Scientist: A lone histidine sits in a loop of the site this nanobody faces, on a plasmid stabilization protein from Pseudomonadota.

The target is: MTRARFTREARAEFLAQTAYYETLRKGLGARFRAEIEQAAQLAATFPLHGRPGPASTRSRLVADFPFKLVYAQADFGILIHAVAGDHQLPEYWLGRVRRNGT

The starting nanobody, our first reference, is: AVQLQASGGGFVQPGGSLRLSCAASGFTFRRVYMGWFRQAPGKEREFVSAIIVGFGITFYADSVKGRFTISRDNSKNTVYLQMNSLRAEDTATYYCAAGQGPGLHEAESYNYWGQGTQVTVSS

The two are predicted to dock like this:
């Protein structure tokens, strides 16, 4: 079974943004989580559909939020290295990929 | 290139209404936050309203809740600010902005700014 896993750093980004959205509006964090989970499942199912990036990563946009998932293929499916806001500097996550490997 | 064109400002008496428009181009409209900020002379730019464009979810500063309504028209890539029950304290230059986060209440979270449109509420 193909699975999506988040690194510690990616999980921290996901949880922090989810909490922030929930402070703005009850239920908005839950909607963000749903879109993250859908994007992760699509990336696990169709890993080569993501936009290619450095260090053998790919990225997939999160629907209707200014975020993308940065991931690499792994034996179990995909490993998500970043829940990257569109406001972040390009490739700010790159050191994580090199430290964590596949 | 990204462009934001704000319009609809003017002179109005207290209690009156105005509708501001902000036409956007050069980015994917459904994937941004859009916001209105205002700045009176000698004051810092302050948050007025924002919308998460993809979902139509709206936010307002406490000072304008119940009087102002932000909306969008995805077919025209345009956001609107309907301003009702205007007061002298609403006098300011109003700016529309587009941003990608991380927040939506701070001006620093917005990457693109319109030129602004003047709103003057006076007897």
């Amino acid at each position: 079974m193909t699975r999506a896993r988040f690194t510690r750093e990616a999980r921290a980004e996901f949880l922090a943004q989810t909490a922030y959205y929930e402070t703005l509006r009850k239920g908005l964090g839950a909607r963000f989580r749903a879109e993250i989970e859908q994007a992760a499942q699509l990336a696990a199912t169709f890993p080569l559909h993501g936009r290619p990036g450095p260090a053998s990563t790919r990225s997939r946009l999160v629907a209707d939020f200014p975020f993308k998932l940065v991931y690499a293929q792994a034996d179990f499916g995909i490993l998500i290295h970043a829940v990257a806001g569109d406001h972040q500097l390009p490739e700010y996550w790159l050191g994580r990929v090199r430290r964590n490997g596949t | 290139a990204v462009q934001l064109q704000a319009s609809g400002g003017g002179f109005v008496q207290p209690g009156g209404s105005l509708r501001l428009s902000c036409a956007a181009s050069g980015f994917t409209f459904r994937r941004v936050y859009m916001g209105w900020f205002r700045q009176a002379p000698g004051k810092e730019r302050e948050f007025v309203s924002a919308i998460i464009v993809g979902f139509g979810i709206t936010f307002y500063a406490d000072s304008v809740k119940g009087r102002f309504t932000i909306s969008r028209d995805n077919s025209k890539n345009t956001v609107y600010l309907q301003m009702n029950s205007l007061r002298a304290e609403d006098t300011a230059t109003y700016y529309c902005a587009a941003g990608q986060g991380p927040g939506l209440h701070e001006a620093e979270s917005y990457n693109y700014w319109g030129q602004g449109t003047q709103v003057t509420v006076s007897s």

Colleague: That is target H87, numbering sequentially along each chain, with no antibody scheme. All the structures and outcomes here are computed, and none has been checked by experiment. Each mutant is built on the reference, the best design so far, and compared with it.

Scientist: What does T58I/L104K do? The backbones of binder T58 in CDR2 and L104 in CDR3 hydrogen-bond to target R25 and Y20 respectively, and the leucine rests against target L24.

Colleague: Predicted binding is weaker. No reliable pose emerges, so I can only infer that a charge beside target L24 might be unwelcome.

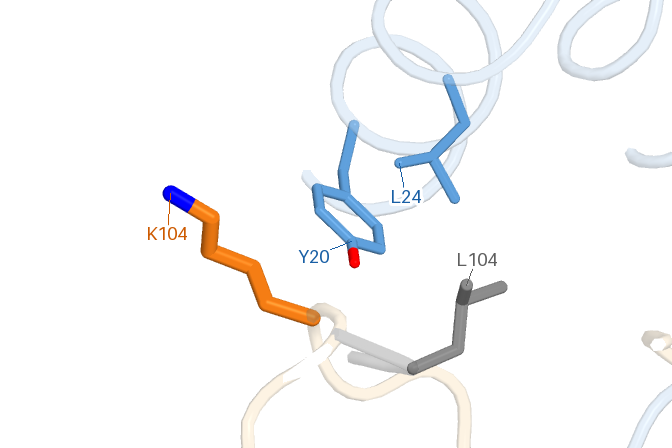
L104K near target Y20 and L24, overlaid on the earlier design's pose, with the old side chain gray, the new one orange and target residues blue. Here and below, any dashes link polar atoms that lie close in one sampled model; the description keeps to bonds found in a majority of the models.

Scientist: And R31T/G101Y? Binder R31 in CDR1 contacts target L61, bonds to the F65 and F67 backbone and forms a salt bridge with D86. Binder G101 grazes target H87.

Colleague: This mutant is inferior by the score and cannot be placed confidently. Threonine lacks arginine's reach and charge, though the added tyrosine may also matter.

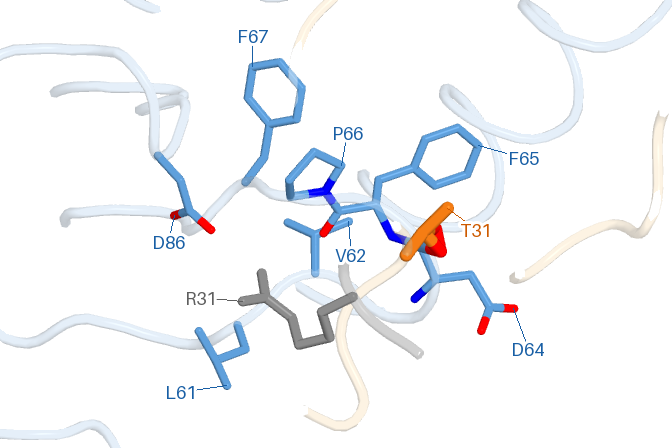
R31T among target L61, F65, F67 and D86.

Scientist: R31W/Q100N replaces the same arginine and shortens the CDR3 glutamine lying against target D86. What follows?

Colleague: It is a poorer predicted binder, with an uncertain pose. Tryptophan is large but cannot form a salt bridge, which is one plausible cause.

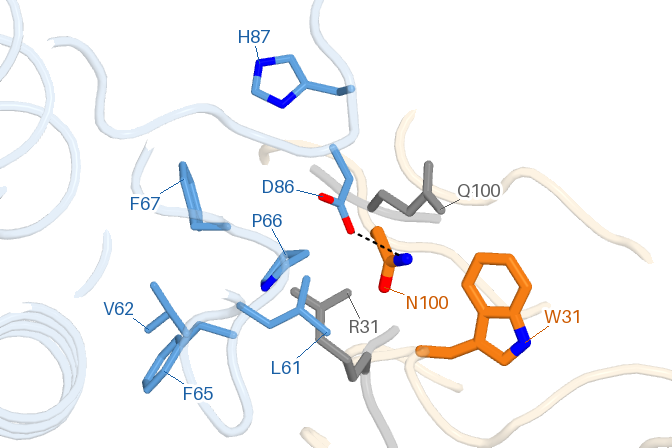
R31W/Q100N with target L61, F65, F67, D86 and H87.

Scientist: What about G54S/H105F? Binder G54 only brushes target D64, as binder H105 does target L24.

Colleague: The pair is predicted to impair binding. There is no dependable pose, and such faint original contacts do not explain the loss.

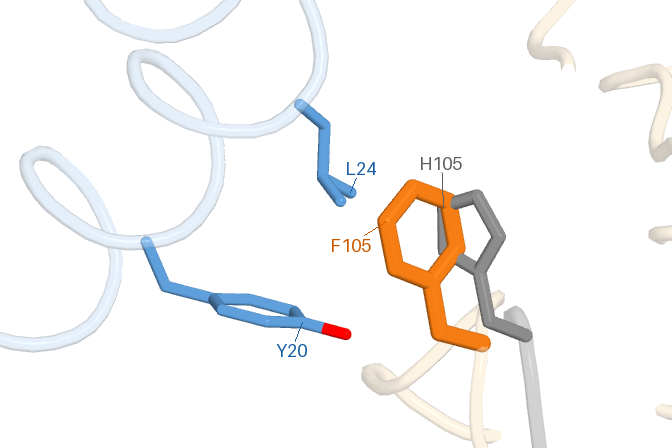
H105F beside target Y20 and L24.

Scientist: G103A/L104E changes a CDR3 glycine that skims target Y20, along with the leucine on target L24. How does it fare?

Colleague: Predicted binding is weaker, and the placement is unresolved. Both charged replacements of binder L104 accompany losses, suggesting a preference for a nonpolar side chain, but neither comes alone.

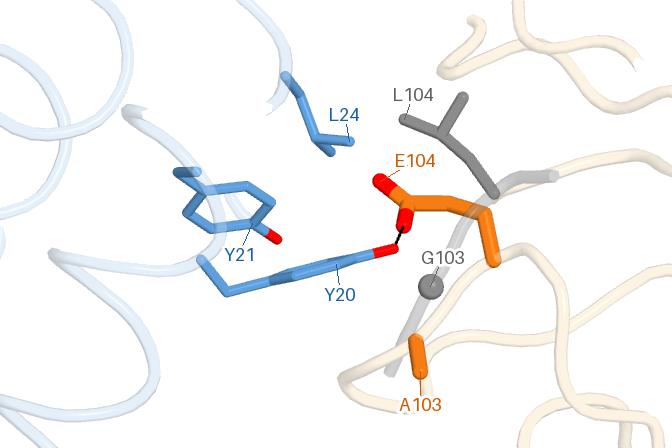
G103A/L104E near target Y20, Y21 and L24.

Scientist: And I52W/G101N? Binder I52 in CDR2 leans on target L28, and the glycine is the one near target H87.

Colleague: It is inferior by the score, so the start remains the reference. With no trustworthy pose, crowding by tryptophan and loss of glycine's flexibility are only possibilities.

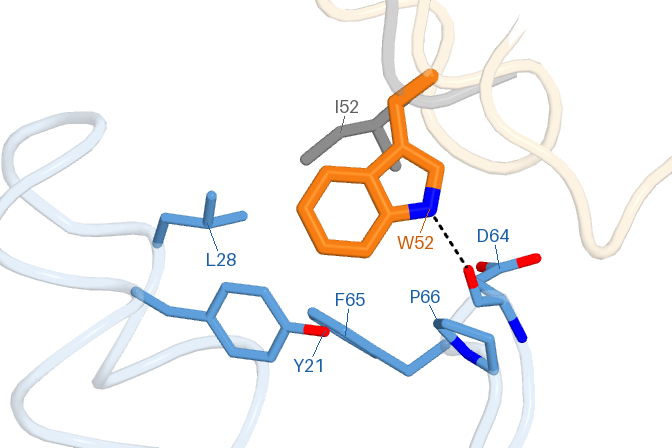
I52W among target Y21, L28, D64 and F65.

Scientist: Q100S/H105K changes the glutamine against target D86 and the histidine at the fringe of target L24. What happens?

Colleague: Predicted binding is far stronger, and both substitutions enter the reference. Binder S100 fits against target P66 and D86 and hydrogen-bonds to the H87 backbone, while binder K105 hardly reaches target L24. The small serine may let CDR3 settle closer, although its effect is not isolated.

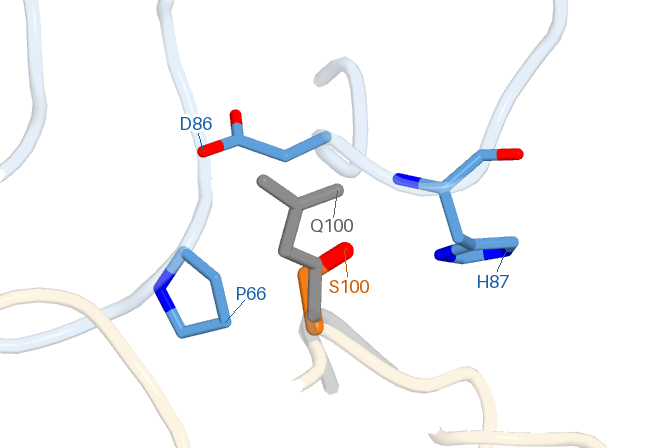
Q100S with target P66, D86 and H87.

Scientist: From there, what of I52F/F59Y? The isoleucine meets target L28, and binder F59 in CDR2 lies across target L24 and R25.

Colleague: That is a far poorer predicted binder, without a credible pose. Both aromatic replacements at binder position 52 coincide with losses, so space may be limited there, but the accompanying substitutions could be responsible.

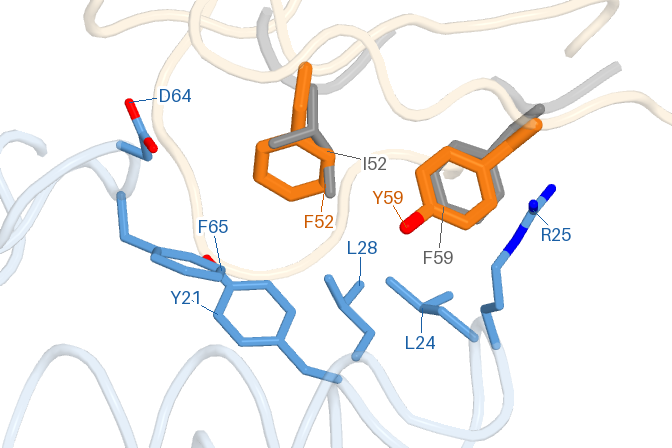
I52F/F59Y near target Y21, L24, R25 and L28.

Scientist: F55L/F59I makes two CDR2 rings aliphatic. Binder F55 touches the target's R31, E35, D64 and F65, and binder F59 covers target L24 and R25. The result?

Colleague: It is far superior by the score and becomes the reference. Binder L55 keeps target D64 and F65, and binder I59 keeps target L24. Binder V32, I57 and S100 gain contacts with target H87, L28 and G85 respectively. Binder R30 loses its salt bridge to target D64, and binder I52 and P102 lose packing too. Smaller side chains may allow the loops to reseat.

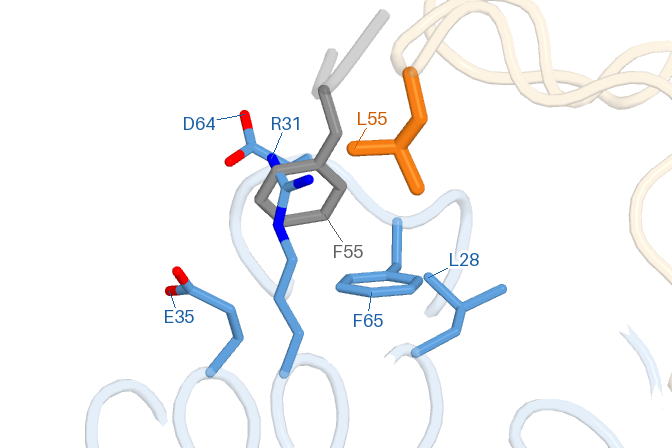
F55L among target L28, R31, E35, D64 and F65.

Scientist: How about V32L/G103L? Binder V32 in CDR1 now contacts target H87, while the glycine skims target Y20.

Colleague: Predicted binding is much weaker. Binder L103 reaches target Y20, but binder L32 has no stable partner, and S100 loses its contact with target G85 and its bond to the D86 backbone. Some earlier contacts return, including binder R30's salt bridge, apparently without offsetting the looser hold around target H87.

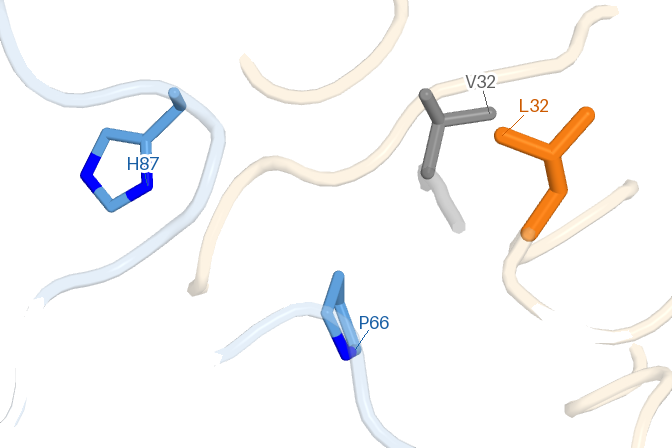
V32L beside target P66 and H87.

Scientist: And S100D/G101F? The serine nestles against target P66 and G85 and bonds to the D86 and H87 backbone. The glycine lightly touches target F67 and Q88.

Colleague: This is predicted to impair binding greatly. Binder D100 hydrogen-bonds to target H87 but puts a negative charge beside target D86, a likely source of repulsion. Binder F101 meets target Q88, while binder V32 loses target H87 and binder P102 loses its backbone bond to target Q17.

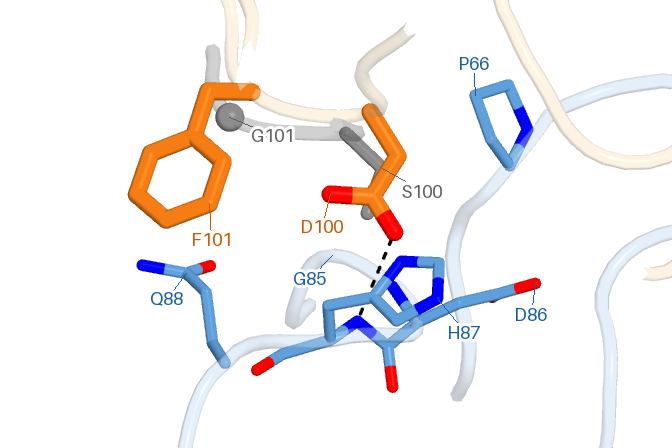
S100D/G101F with target P66, G85, D86, H87 and Q88.

Scientist: G54A/Y112W enlarges the glycine brushing target D64 and a CDR3 tyrosine resting on target H87. What does that give?

Colleague: A better predicted binder, and the new reference. Binder A54 now packs against target D64, binder W112 holds target H87, and binder S100 adds packing with target D86, although binder V32 slips off the histidine. Either the methyl group or the broader ring could improve the fit.

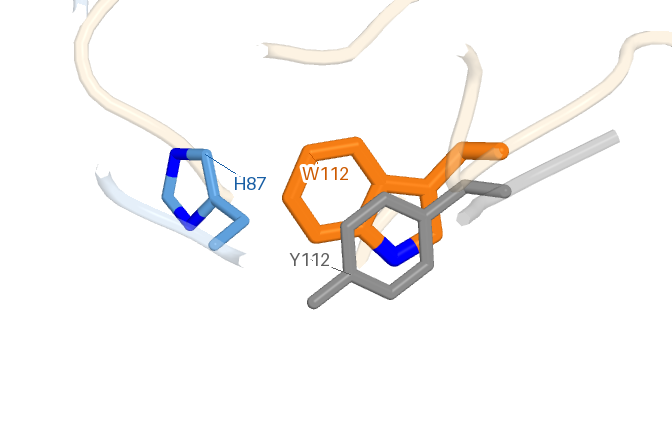
Y112W beside target H87.

Scientist: What does I59Y do alone, where the isoleucine touches target L24?

Colleague: Predicted binding is essentially unchanged, and the reference keeps isoleucine. Tyrosine contacts the same target leucine, so its ring and hydroxyl seem to bring no net benefit.

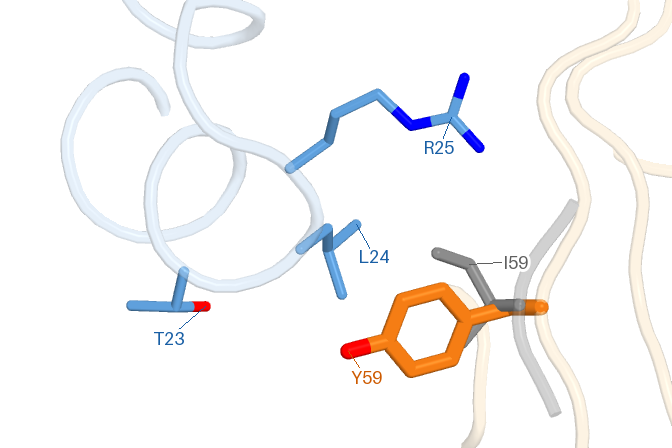
I59Y near target T23, L24 and R25.

Scientist: And R31G? The binder's arginine still contacts target L61 and pairs with D86, and it bonds to the target backbone at V62, F65 and F67.

Colleague: The mutant is inferior by the score. Glycine merely grazes target P66, and the whole network disappears. This single substitution shows that the arginine contributes in the predictions, probably because its long, charged side chain reaches several acceptors at once.

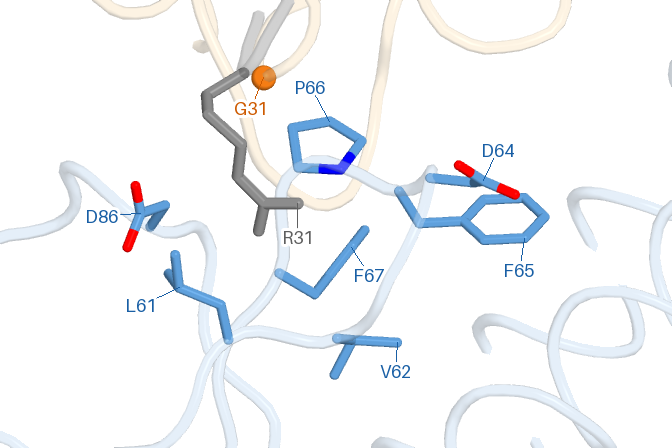
R31G among target L61, V62, F65, F67 and D86.

Scientist: What about V32Y/L55F? The valine now only skirts target P66 and H87, and the leucine sits on target D64 and F65.

Colleague: Predicted binding is weaker. Binder Y32 contacts target P66 and hydrogen-bonds to D86 and H87, while binder F55 touches target L28, R31 and F65. However, binder N111 loses its bond to the target H87 backbone. The new contacts may displace better ones, though I cannot separate the two substitutions.

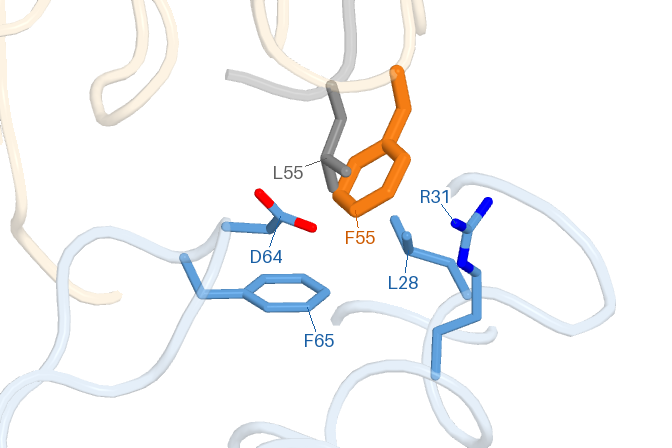
L55F with target L28, R31, D64 and F65.

Scientist: I52A/K105T shortens two binder residues with faint contacts, the first to target Y21, L28 and D64, the second to target Y20. How does it compare?

Colleague: It is far inferior by the score. Alanine has no lasting target contact, threonine stays marginal, and binder S100 loses target P66. Those changes hardly explain so large a drop; perhaps the isoleucine supports the binder's own loops.

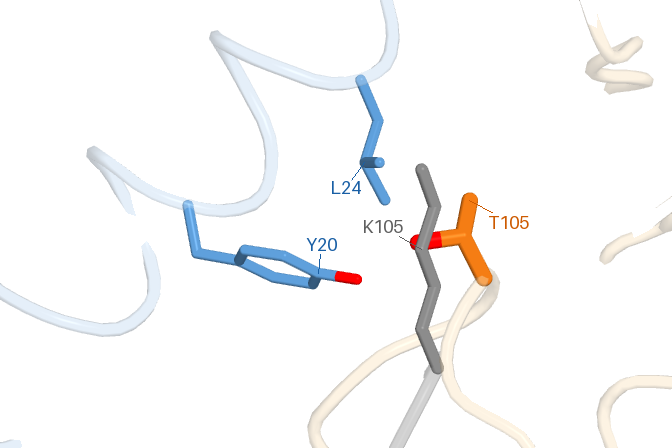
K105T near target Y20 and L24.

Scientist: And L104P, at the leucine that touches target L24 and bonds through its backbone to target Y20?

Colleague: It is predicted to impair binding. Proline contacts both residues, and binder K105 gains target L24, but the hydrogen bond is gone. Proline has no backbone NH and restricts the loop's shape, either of which could explain that.

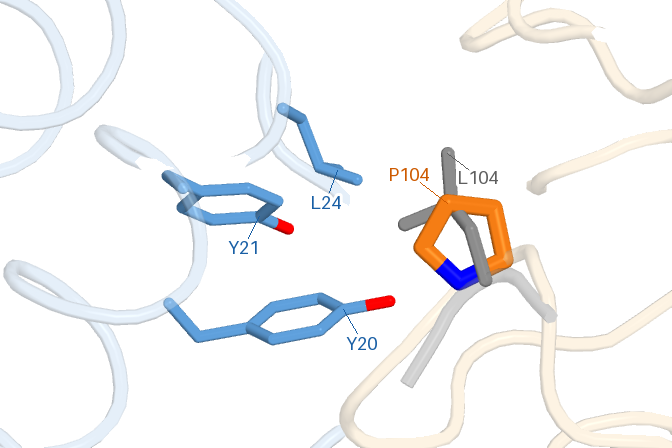
L104P beside target Y20, Y21 and L24.

Scientist: I59F puts the starting residue back in place of the isoleucine on target L24. What is the effect?

Colleague: Predicted binding is stronger, making this the reference. Phenylalanine spans target L24 and R25. Binder S100 and P102 gain packing with target H87 and F67 respectively, while binder I57 loses target L28. Tyrosine gives no such benefit, so a ring without a hydroxyl seems to fit best. This also suggests that F55L drives the gain in F55L/F59I, although the background differs.

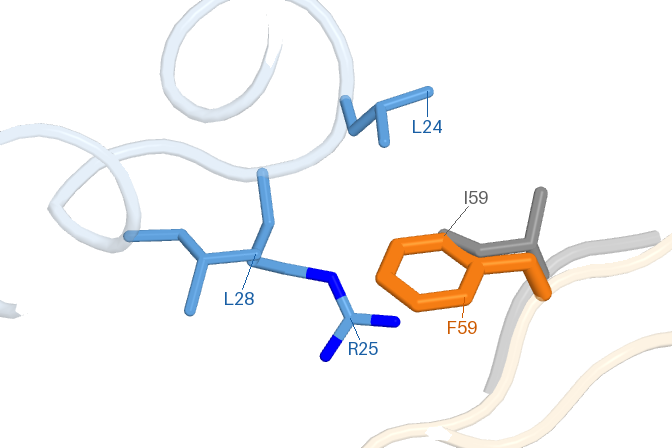
I59F with target L24, R25 and L28.

Scientist: What of Y33F/K105R? Binder Y33 in CDR1 lies against target Y21 and P66 and hydrogen-bonds to that tyrosine. The lysine scarcely touches target Y20 and L24.

Colleague: It is a much poorer predicted binder. Phenylalanine keeps the packing but loses the hydrogen bond, and binder P102 loses target F67. Arginine remains peripheral, so the missing hydroxyl is the likelier cause, though it is not isolated.

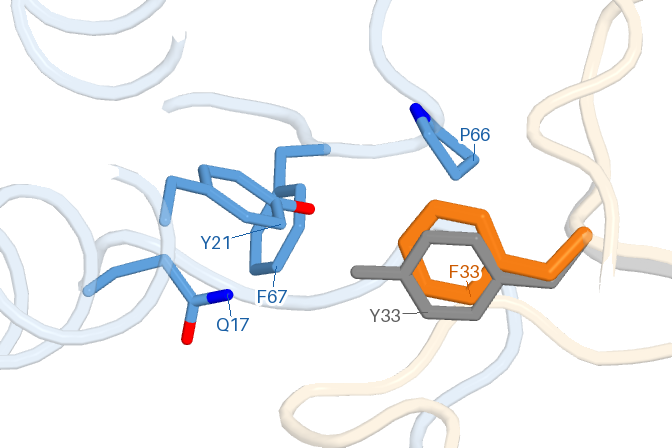
Y33F among target Q17, Y21, P66 and F67.

Scientist: Which design ranks highest overall?

Colleague: The one carrying G54A/F55L/Q100S/H105K/Y112W, with binder F59 as at the start. Its predicted binding is far stronger than the starting design's, and its interface is modelled with confidence.

Its sequence is: AVQLQASGGGFVQPGGSLRLSCAASGFTFRRVYMGWFRQAPGKEREFVSAIIVALGITFYADSVKGRFTISRDNSKNTVYLQMNSLRAEDTATYYCAAGSGPGLKEAESYNWWGQGTQVTVSS

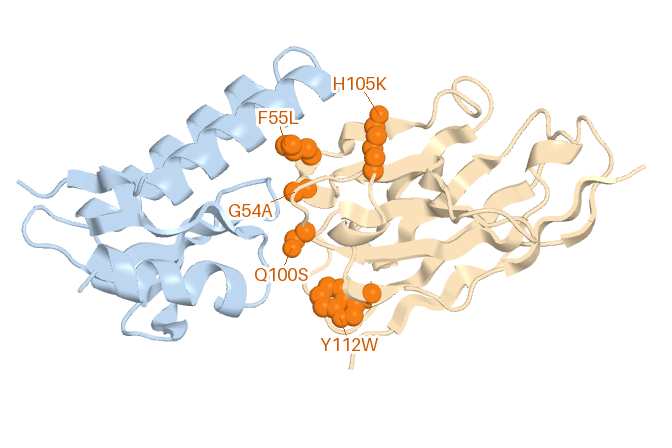
The whole final complex, with the target pale blue, the binder pale orange and side chains that differ from the start as orange spheres.

Scientist: So what does this target want from a binder?

Colleague: In CDR1, the predictions favor arginine at 31, linking target D86 to the backbone around target F65, and tyrosine at 33, bonding to target Y21. In CDR2, they favor alanine at 54 against target D64, leucine at 55 against target D64 and F65, and phenylalanine at 59 across target L24 and R25, with binder I52 and the backbone bond of binder T58 retained.

In CDR3, they favor a small, neutral hydrogen-bonding residue, serine, at 100 against the backbone of target D86 and H87, with binder N111 and W112 also engaging that histidine. Binder P102 and L104 supply backbone bonds to target Q17 and Y20.

They disfavor removing the binder's R31 or placing proline at 104. Less certainly, because the evidence comes from paired substitutions, they disfavor negative charge at 100, either charge at 104, losing the hydroxyl at 33, resizing 52, enlarging 32 and replacing the glycines at 101 and 103.